# A nanobody on an aromatic and basic surface of a DUF1905 domain-containing protein

The surface covered by this binder is a greasy, aromatic patch with charged and polar groups around its rim. It belongs to a DUF1905 domain-containing protein from an Actinomycetes bacterium, and the sequence shown may be only one domain of it. The binder is a nanobody, a single antibody domain that makes contact mainly through three loops, CDR1, CDR2 and CDR3. Everything here is computed, not measured: the structures are predictions, and each verdict on binding comes from how the predicted interface was scored. Numbering runs sequentially along each chain shown.

Target sequence: MDFSFSGEIWIFAGGGSWYFITLPHDLADEIQARSAGQTRGFGSIRVQAQIGTTTWSTSLFRDKKSASYILPLKKEVRLSQKLKAGQSVKVKFSLTEL

Starting design: EVKLVESGGGLVQPGGSLRLSCAASGSISSYLTMGWYRQTPGKQRDLVADIILYTQKDYGDSVKGRFTISRDNTKNTVYLQMNSLKPEDTAVYYCYGFDSRDDDYWGQGTQVTVSS

Predicted starting complex, target first:
């Protein structure tokens, strides 16, 4: 895995119960620079993510409020690793599409 | 099975307007992100507009102020209103979705041609 960070899990309740972790700004800047190395921007960035022993495919989305990327935590992963909102967790990931 | 189906493309004169629709099978409320990308031959798909977290709208720099994205959950549809169209807007427009299983979905594309 190319990248690693720790973040606090938070819930967005609009339209459904979605769980996220926000990337630190320094890492988000590096990710944005790598995806913008072409002259075209991407809306979402596909990643392979890992928490503990659980690995899954997902996407990073640009979040205007935090000026960063957010990483969704699907239910399957949350149940496997017993993740809860407010918990700080270490996440590893790699970009799978450049 | 999830399908995204675009409609509303066509030929239009510069300065004209088009409204693209993307109908989703199943409930659109299960999609965290819905959006529109466009592609010209030999280039990668570019973000045109998206809605993240159901309400956060973003636009590519070249379309800000001219295009408006919206979603209508009662019709399971996302729209792209394109005003003040220019020849450089000519492309295949693709609907994009991301659902609760972390899966990406792409429509088949609809051609928009802006020409005299």
């Amino acid at each position: 895995m190319d990248f690693s960070f720790s973040g606090e899990i938070w819930i967005f309740a609009g339209g459904g119960s979605w769980y996220f972790i926000t990337l630190p700004h320094d890492l988000a800047d590096e990710i944005q620079a790598r995806s913008a190395g072409q002259t075209r921007g991407f809306g979402s960035i596909r990643v392979q993510a890992q928490i503990g022993t659980t690995t899954w495919s997902t996407s990073l989305f640009r979040d205007k409020k935090s000026a960063s990327y957010i990483l969704p935590l699907k239910k399957e992963v949350r149940l496997s690793q017993k993740l809860k909102a407010g918990q700080s967790v270490k996440v590893k990931f790699s970009l799978t599409e450049l | 099975e999830v399908k995204l189906v675009e409609s509303g493309g066509g030929l239009v004169q510069p300065g004209g307007s088009l409204r693209l629709s993307c109908a989703a099978s199943g409930s659109i409320s299960s999609y965290l992100t819905m959006g529109w990308y466009r592609q010209t031959p030999g280039k990668q798909r570019d973000l045109v507009a998206d809605i993240i977290l159901y309400t956060q709208k973003d636009y590519g720099d070249s379309v800000k102020g001219r295009f408006t994205i919206s979603r209508d959950n009662t019709k399971n549809t996302v729209y792209l209103q394109m005003n003040s169209l220019k020849p450089e807007d000519t492309a295949v427009y693709y609907c994009y979705g991301f659902d609760s299983r972390d899966d990406d979905y792409w429509g088949q594309g609809t051609q928009v041609t802006v020409s005299s």

On the target, F12, W18, F20 and F61 form the aromatic patch, with P72 close by. R46, K64 and K74 supply positive charge around it, and W56 and T58 offer hydrogen-bonding partners. In the starting model, the binder's L32, T33, I52, L53, Y54 and F98 lie against the aromatic patch. Its D58 and D104 form salt bridges with the target's K64 and R46, while D102 hydrogen-bonds to W56 and T58.

1. The first variant carried L53F in CDR2, and its predicted affinity was about the same as that of the starting design, which remained the best design so far. L53 had rested on the target's F12, F20 and I70, and F53 kept all three. The neighboring Y54 lost its contacts with F12 and W18, including a hydrogen bond to W18. The larger ring may have crowded Y54 while adding no new partner of its own.

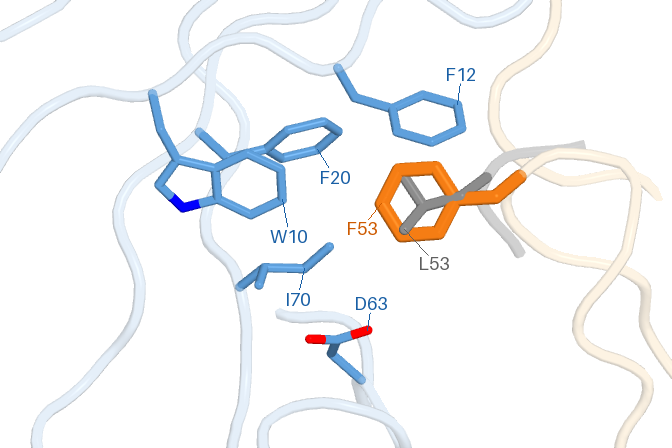
Close-up of L53F beside the target's F12, F20 and I70, with the old side chain in gray, the new one in orange and target residues in blue. In every panel, a dashed line is a polar contact in that particular model; the discussion ignores those that don't recur across predictions.

2. Next, L53F was paired with Y54N, also in CDR2. Predicted affinity was again about the same, and neither substitution was kept. F53 held the contacts L53 had made. Y54 had lain across F12, G14, G15 and W18 and hydrogen-bonded to W18, whereas the short, polar N54 had no steady partner on the target. F98 also lost its contact with W18. The contacts alone would suggest a loss, so they do not explain the even result.

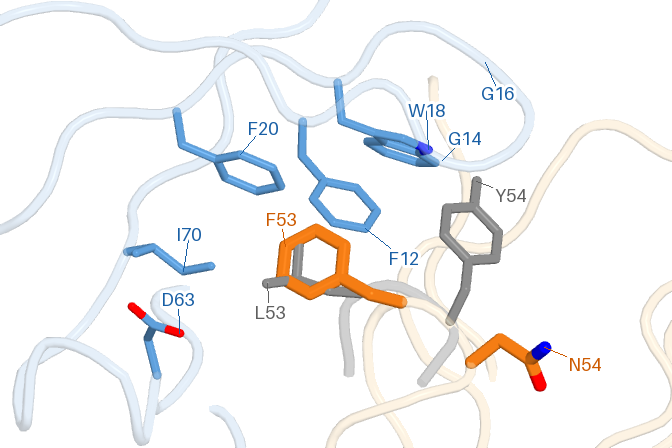
Close-up of L53F and Y54N near the target's F12, G14, W18 and F20.

3. Q56R in CDR2 and F98M in CDR3 were tried together, and predicted affinity was much lower, so the best design so far was unchanged. Q56 had used its side chain to hydrogen-bond to the backbone of R62 and K64. F98 had sat among W18, S59, F61 and P72. The variant gave no reliable model of either new residue at the interface. R56 would bring positive charge toward K64, and M98 would replace an aromatic ring with a flexible chain; either could have hurt, and the pair cannot be separated.

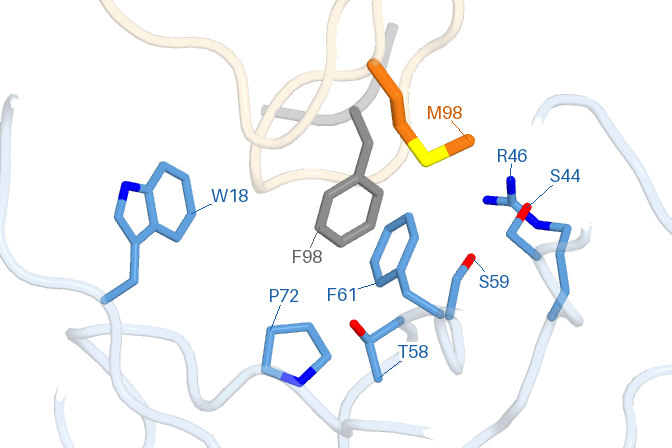
Close-up of F98M near the target's W18, S59, F61 and P72.

4. T33L, in CDR1, gave a higher predicted affinity and was carried forward. Both T33 and L33 pressed against the target's F61, but leucine offers more hydrophobic surface to that ring, a likely reason for the gain. Nearby, L32 picked up P72, while F98 lost W18 and P72 and L53 lost I70. The improvement therefore did not come from a simple increase in the number of contacts.

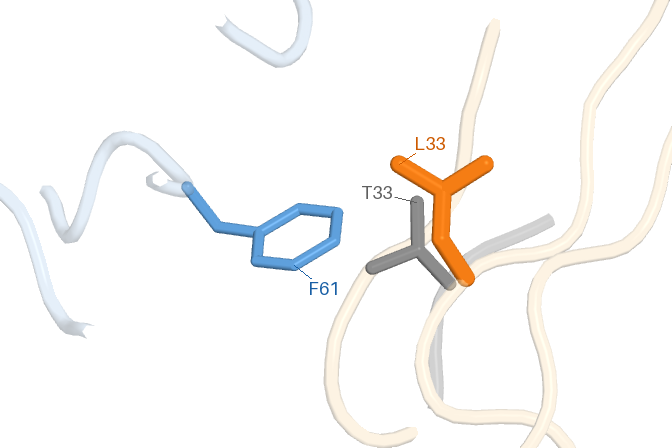
Close-up of T33L against the target's F61.

5. L53F was then tested again, now alongside L33, and predicted affinity was lower. It was not kept. F53 held F12 and F20 and regained I70, F98 regained P72, and the backbone of D102 hydrogen-bonded to R46. Against those gains, D50 lost its contact with F42. The balance of contacts does not account for the drop, though it does show that extra aromatic surface at position 53 was no advantage here.

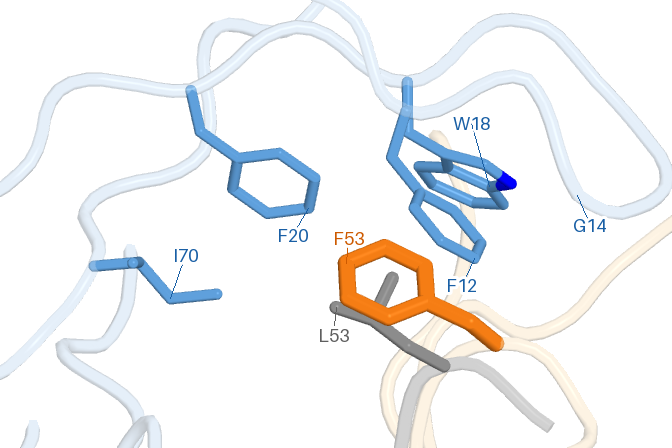
Close-up of L53F near the target's F12, F20 and I70.

6. With Y59G, at the end of CDR2, predicted affinity was much lower, and Y59 was retained. In the best design so far this tyrosine only grazed the target's F42, so a lost contact seems too small a cause. Glycine removes the whole side chain and allows the backbone more freedom, which may have disturbed the loop. The variant's binding pose could not be modelled reliably.

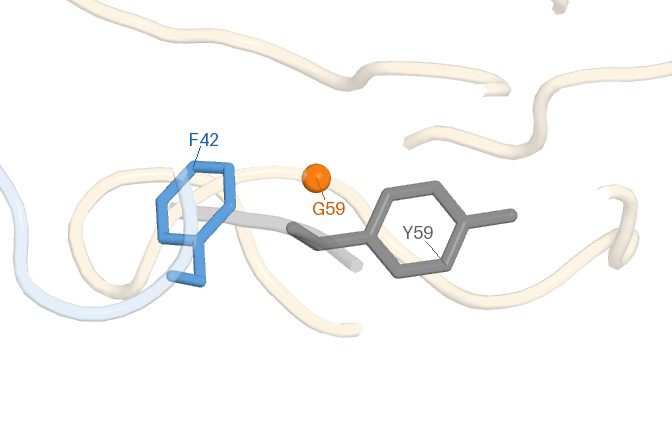
Close-up of Y59G near the target's F42, with the variant laid onto the earlier design's pose.

7. The CDR2 substitution Y54D brought a higher predicted affinity and joined T33L in the best design so far. Y54 had covered F12, G14 and G15, with hydrogen bonds to W18 and to the backbone of G15. D54 made no steady contact with the target at all. The listed contacts therefore do not explain the gain; they show only that the tyrosine's many interactions were not essential to the prediction.

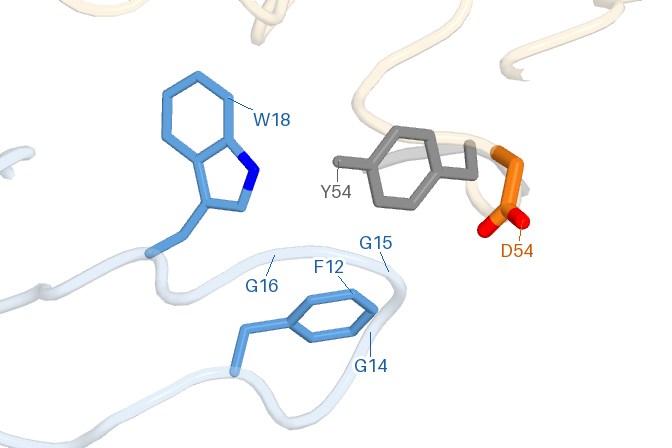
Close-up of Y54D near the target's F12, G14, G15 and W18.

8. L53V and D58R, both in CDR2, were combined, and predicted affinity was much lower; neither was kept. V53 still touched W18 but exchanged F12 for G15. D58 had packed on F42 and formed a salt bridge with K64, while R58 paired with D63 instead. The whole pose shifted, and contacts from D50, I52 and Q56 were lost. Placing a positive charge near K64 is a plausible cause, but the smaller V53 may have contributed.

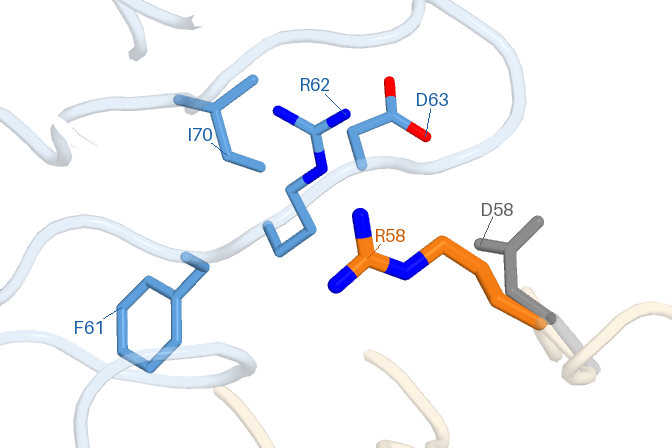
Close-up of D58R near the target's F61, R62 and D63, with the old binder laid onto the new pose.

9. L32V in CDR1 came with D102N in CDR3. This variant had much lower predicted affinity and was set aside. V32 kept F20 and F61 but lost W18 and P72. D102 had hydrogen-bonded to W56 and T58 and packed on K74; N102 lost W56 and K74, keeping T58 through a hydrogen bond to its backbone. Less hydrophobic surface and a lost negative charge both fit the result, and their shares are unknown.

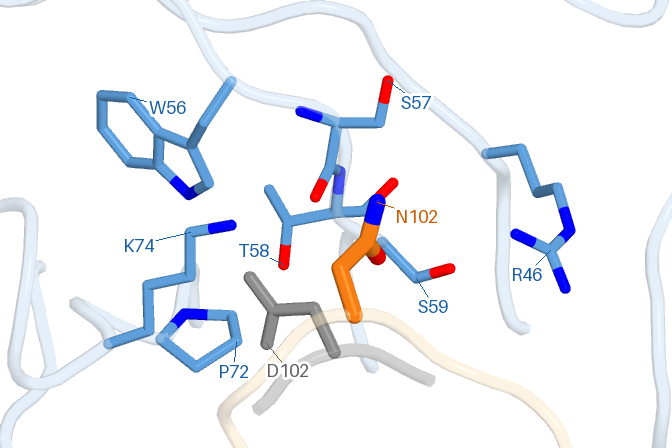
Close-up of D102N near the target's W56, S57, T58 and K74.

10. For L32W alone, predicted affinity was much lower, and L32 stayed. W32 still met W18, F61 and P72 and added K74, but it gave up F20. Elsewhere, S100 lost W18 and D102 lost its hydrogen bond to W56. The bulk of tryptophan probably displaced neighbors that had been well placed.

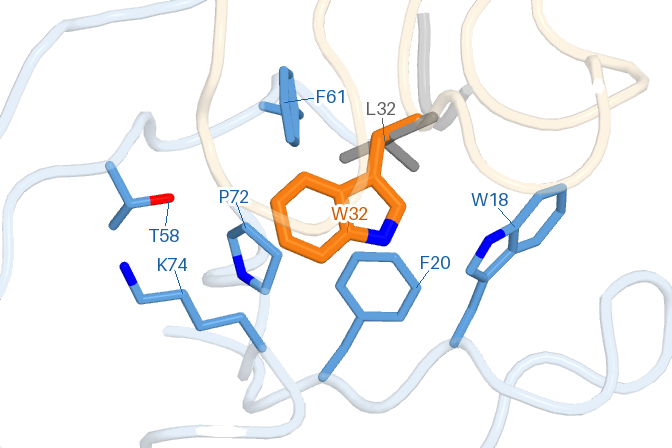
Close-up of L32W among the target's W18, F20, F61 and P72.

11. L33I exchanged one hydrophobic side chain for another of equal size, yet predicted affinity was much lower, and L33 was retained. I33 still touched F61, but D50 lost F42 and I52 lost F61, even as F98 gained P72 and the backbone of D102 gained R46. Since size and polarity barely change, the different branching of isoleucine may be what matters.

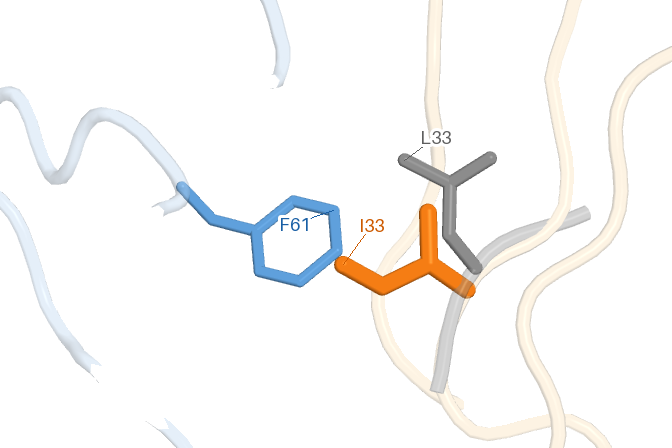
Close-up of L33I against the target's F61.

12. S30T in CDR1 and I52P in CDR2 were made together. Predicted affinity was much lower, and both were rejected. S30 had touched W18, and I52 had lain against F61; neither replacement could be placed with confidence. Proline constrains the backbone, making I52P a reasonable suspect, though no variant tested it alone.

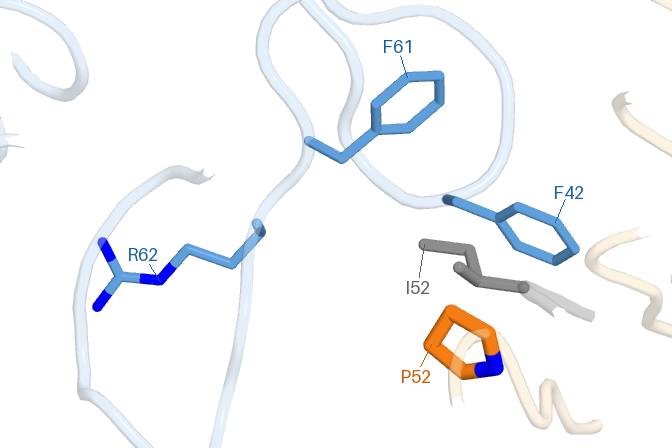
Close-up of I52P near the target's F42, F61 and R62.

13. S29L in CDR1 and D104Y in CDR3 together produced a higher predicted affinity, and both were carried forward. S29 had no steady contact, and L29 only brushed W18. D104 had formed a salt bridge with R46; Y104 instead packed on R40 and hydrogen-bonded to S59. That exchange looks like the more substantial change at the interface, but the pair was never split, so the credit remains shared.

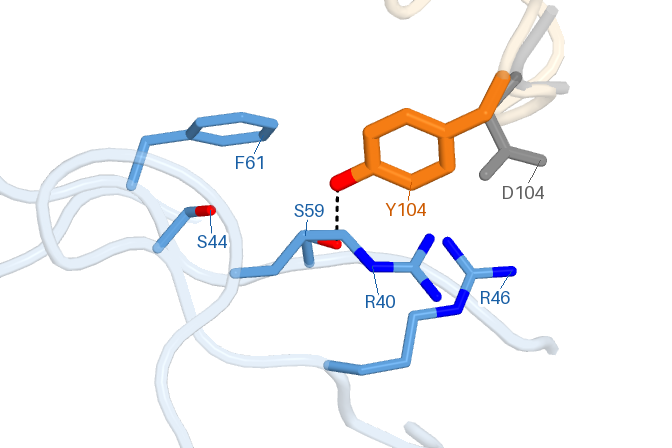
Close-up of D104Y near the target's R40, R46 and S59.

14. L53F returned together with Y104E, and predicted affinity was much lower; L53 and Y104 were kept. F53 matched L53's contacts with F12, W18 and F20. E104 restored a salt bridge to R46 but gave up R40 and S59, while L47, D50 and T55 each lost a contact elsewhere. An acid paired with R46 was evidently not enough to preserve the prediction, although F53 may share the blame.

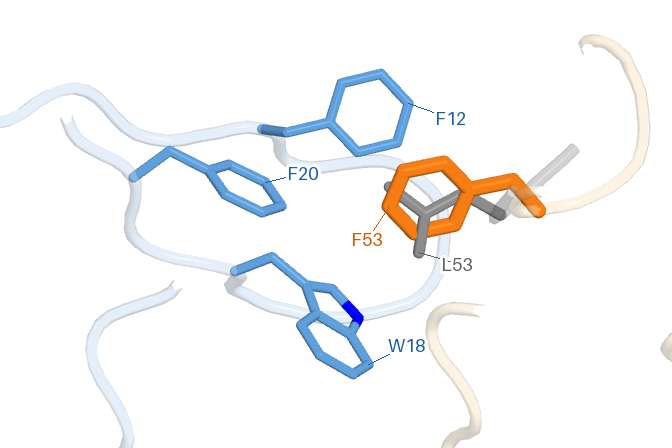
Close-up of L53F against the target's F12, W18 and F20.

15. D102I, tested alone in CDR3, left predicted affinity much lower, so D102 remained. The aspartate had hydrogen-bonded to W56 and T58 and packed on T58 and K74. I102 held no steady contact. A hydrophobic side chain can neither replace those hydrogen bonds nor complement the positive charge of K74, which fits the loss.

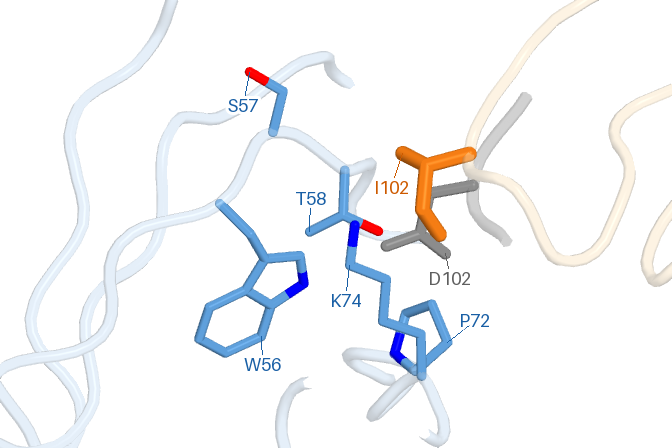
Close-up of D102I near the target's W56, T58 and K74.

16. Y31F, in CDR1, changed little: predicted affinity was about the same, and Y31 was kept. Both side chains merely skimmed W18, and T55 lost its contact with F12. The substitution removes only a hydroxyl group, which had no recorded partner on the target.

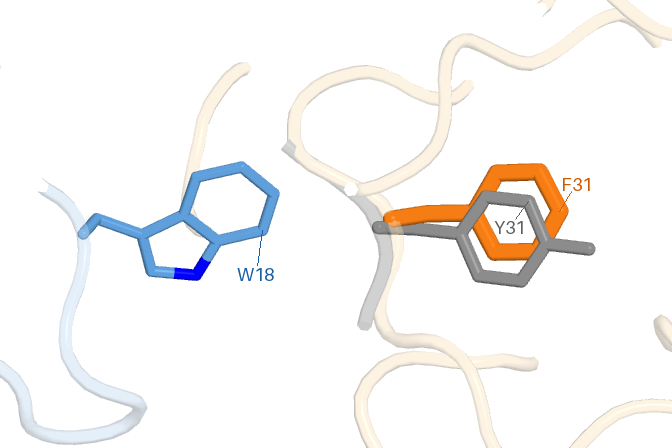
Close-up of Y31F near the target's W18.

17. L29W, also in CDR1, likewise gave about the same predicted affinity and was not adopted. L29 had barely met W18, whereas W29 packed on F12, G15 and G16, and its backbone hydrogen-bonded to W18. These added contacts brought no predicted benefit, and the model does not show why.

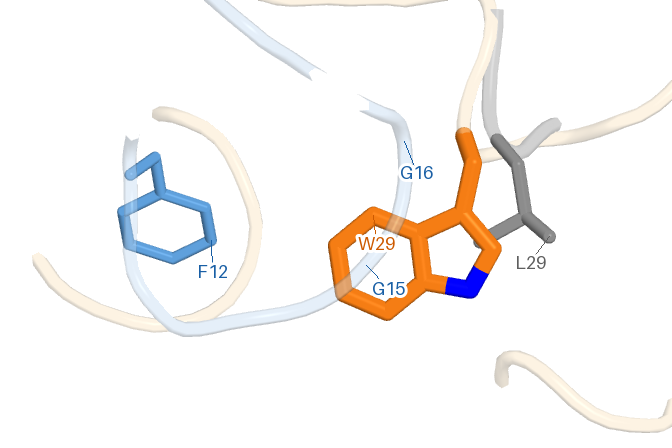
Close-up of L29W near the target's F12, G15 and G16.

The overall best design was therefore the one carrying S29L, T33L, Y54D and D104Y. Its predicted affinity was much higher than that of the starting design, and its interface was modelled with confidence.

Final design: EVKLVESGGGLVQPGGSLRLSCAASGSILSYLLMGWYRQTPGKQRDLVADIILDTQKDYGDSVKGRFTISRDNTKNTVYLQMNSLKPEDTAVYYCYGFDSRDDYYWGQGTQVTVSS

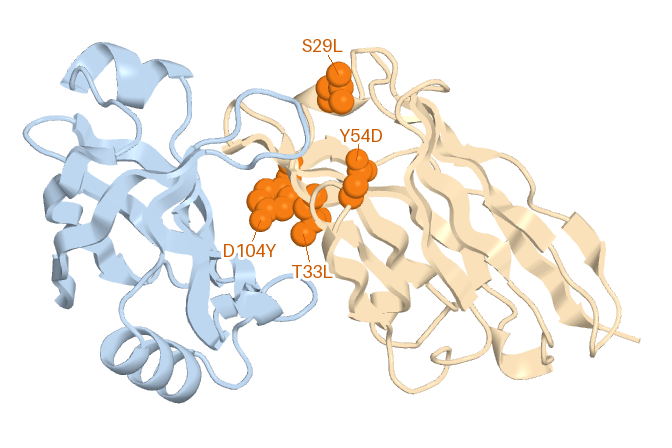
The whole final complex, with the target in pale blue, the binder in pale orange and the side chains that differ from the start as orange spheres.

For this target, the predictions favor a compact hydrophobic core set against the aromatic patch. Leucine suits position 33, facing F61, better than threonine or isoleucine. Leucine also suits position 32, where tryptophan alone was much worse. At 53, leucine is a sound choice: phenylalanine never helped, and valine was tried only alongside D58R.

Around that core, the predictions favor well-placed polar groups. D102 is the clearest case, since isoleucine alone was much worse there; N102 also did poorly, but together with L32V. An acid at 58 facing K64 and a glutamine at 56 reaching the backbone of R62 and K64 look worth keeping, though both were tested only in pairs. Y104, which meets R40 and S59, arrived with S29L, so its own value is likely but unproven.

Contact counts are an unreliable guide here. D54 improved the prediction while touching nothing steadily, and W29 gained contacts without benefit. Y59 appears to matter despite its slight contact with F42. The changes to avoid are glycine at 59, extra bulk at 32 and a hydrophobic side chain at 102. Proline at 52, methionine at 98 and positive charge near K64 also deserve caution, with the doubt that each was tested only in company.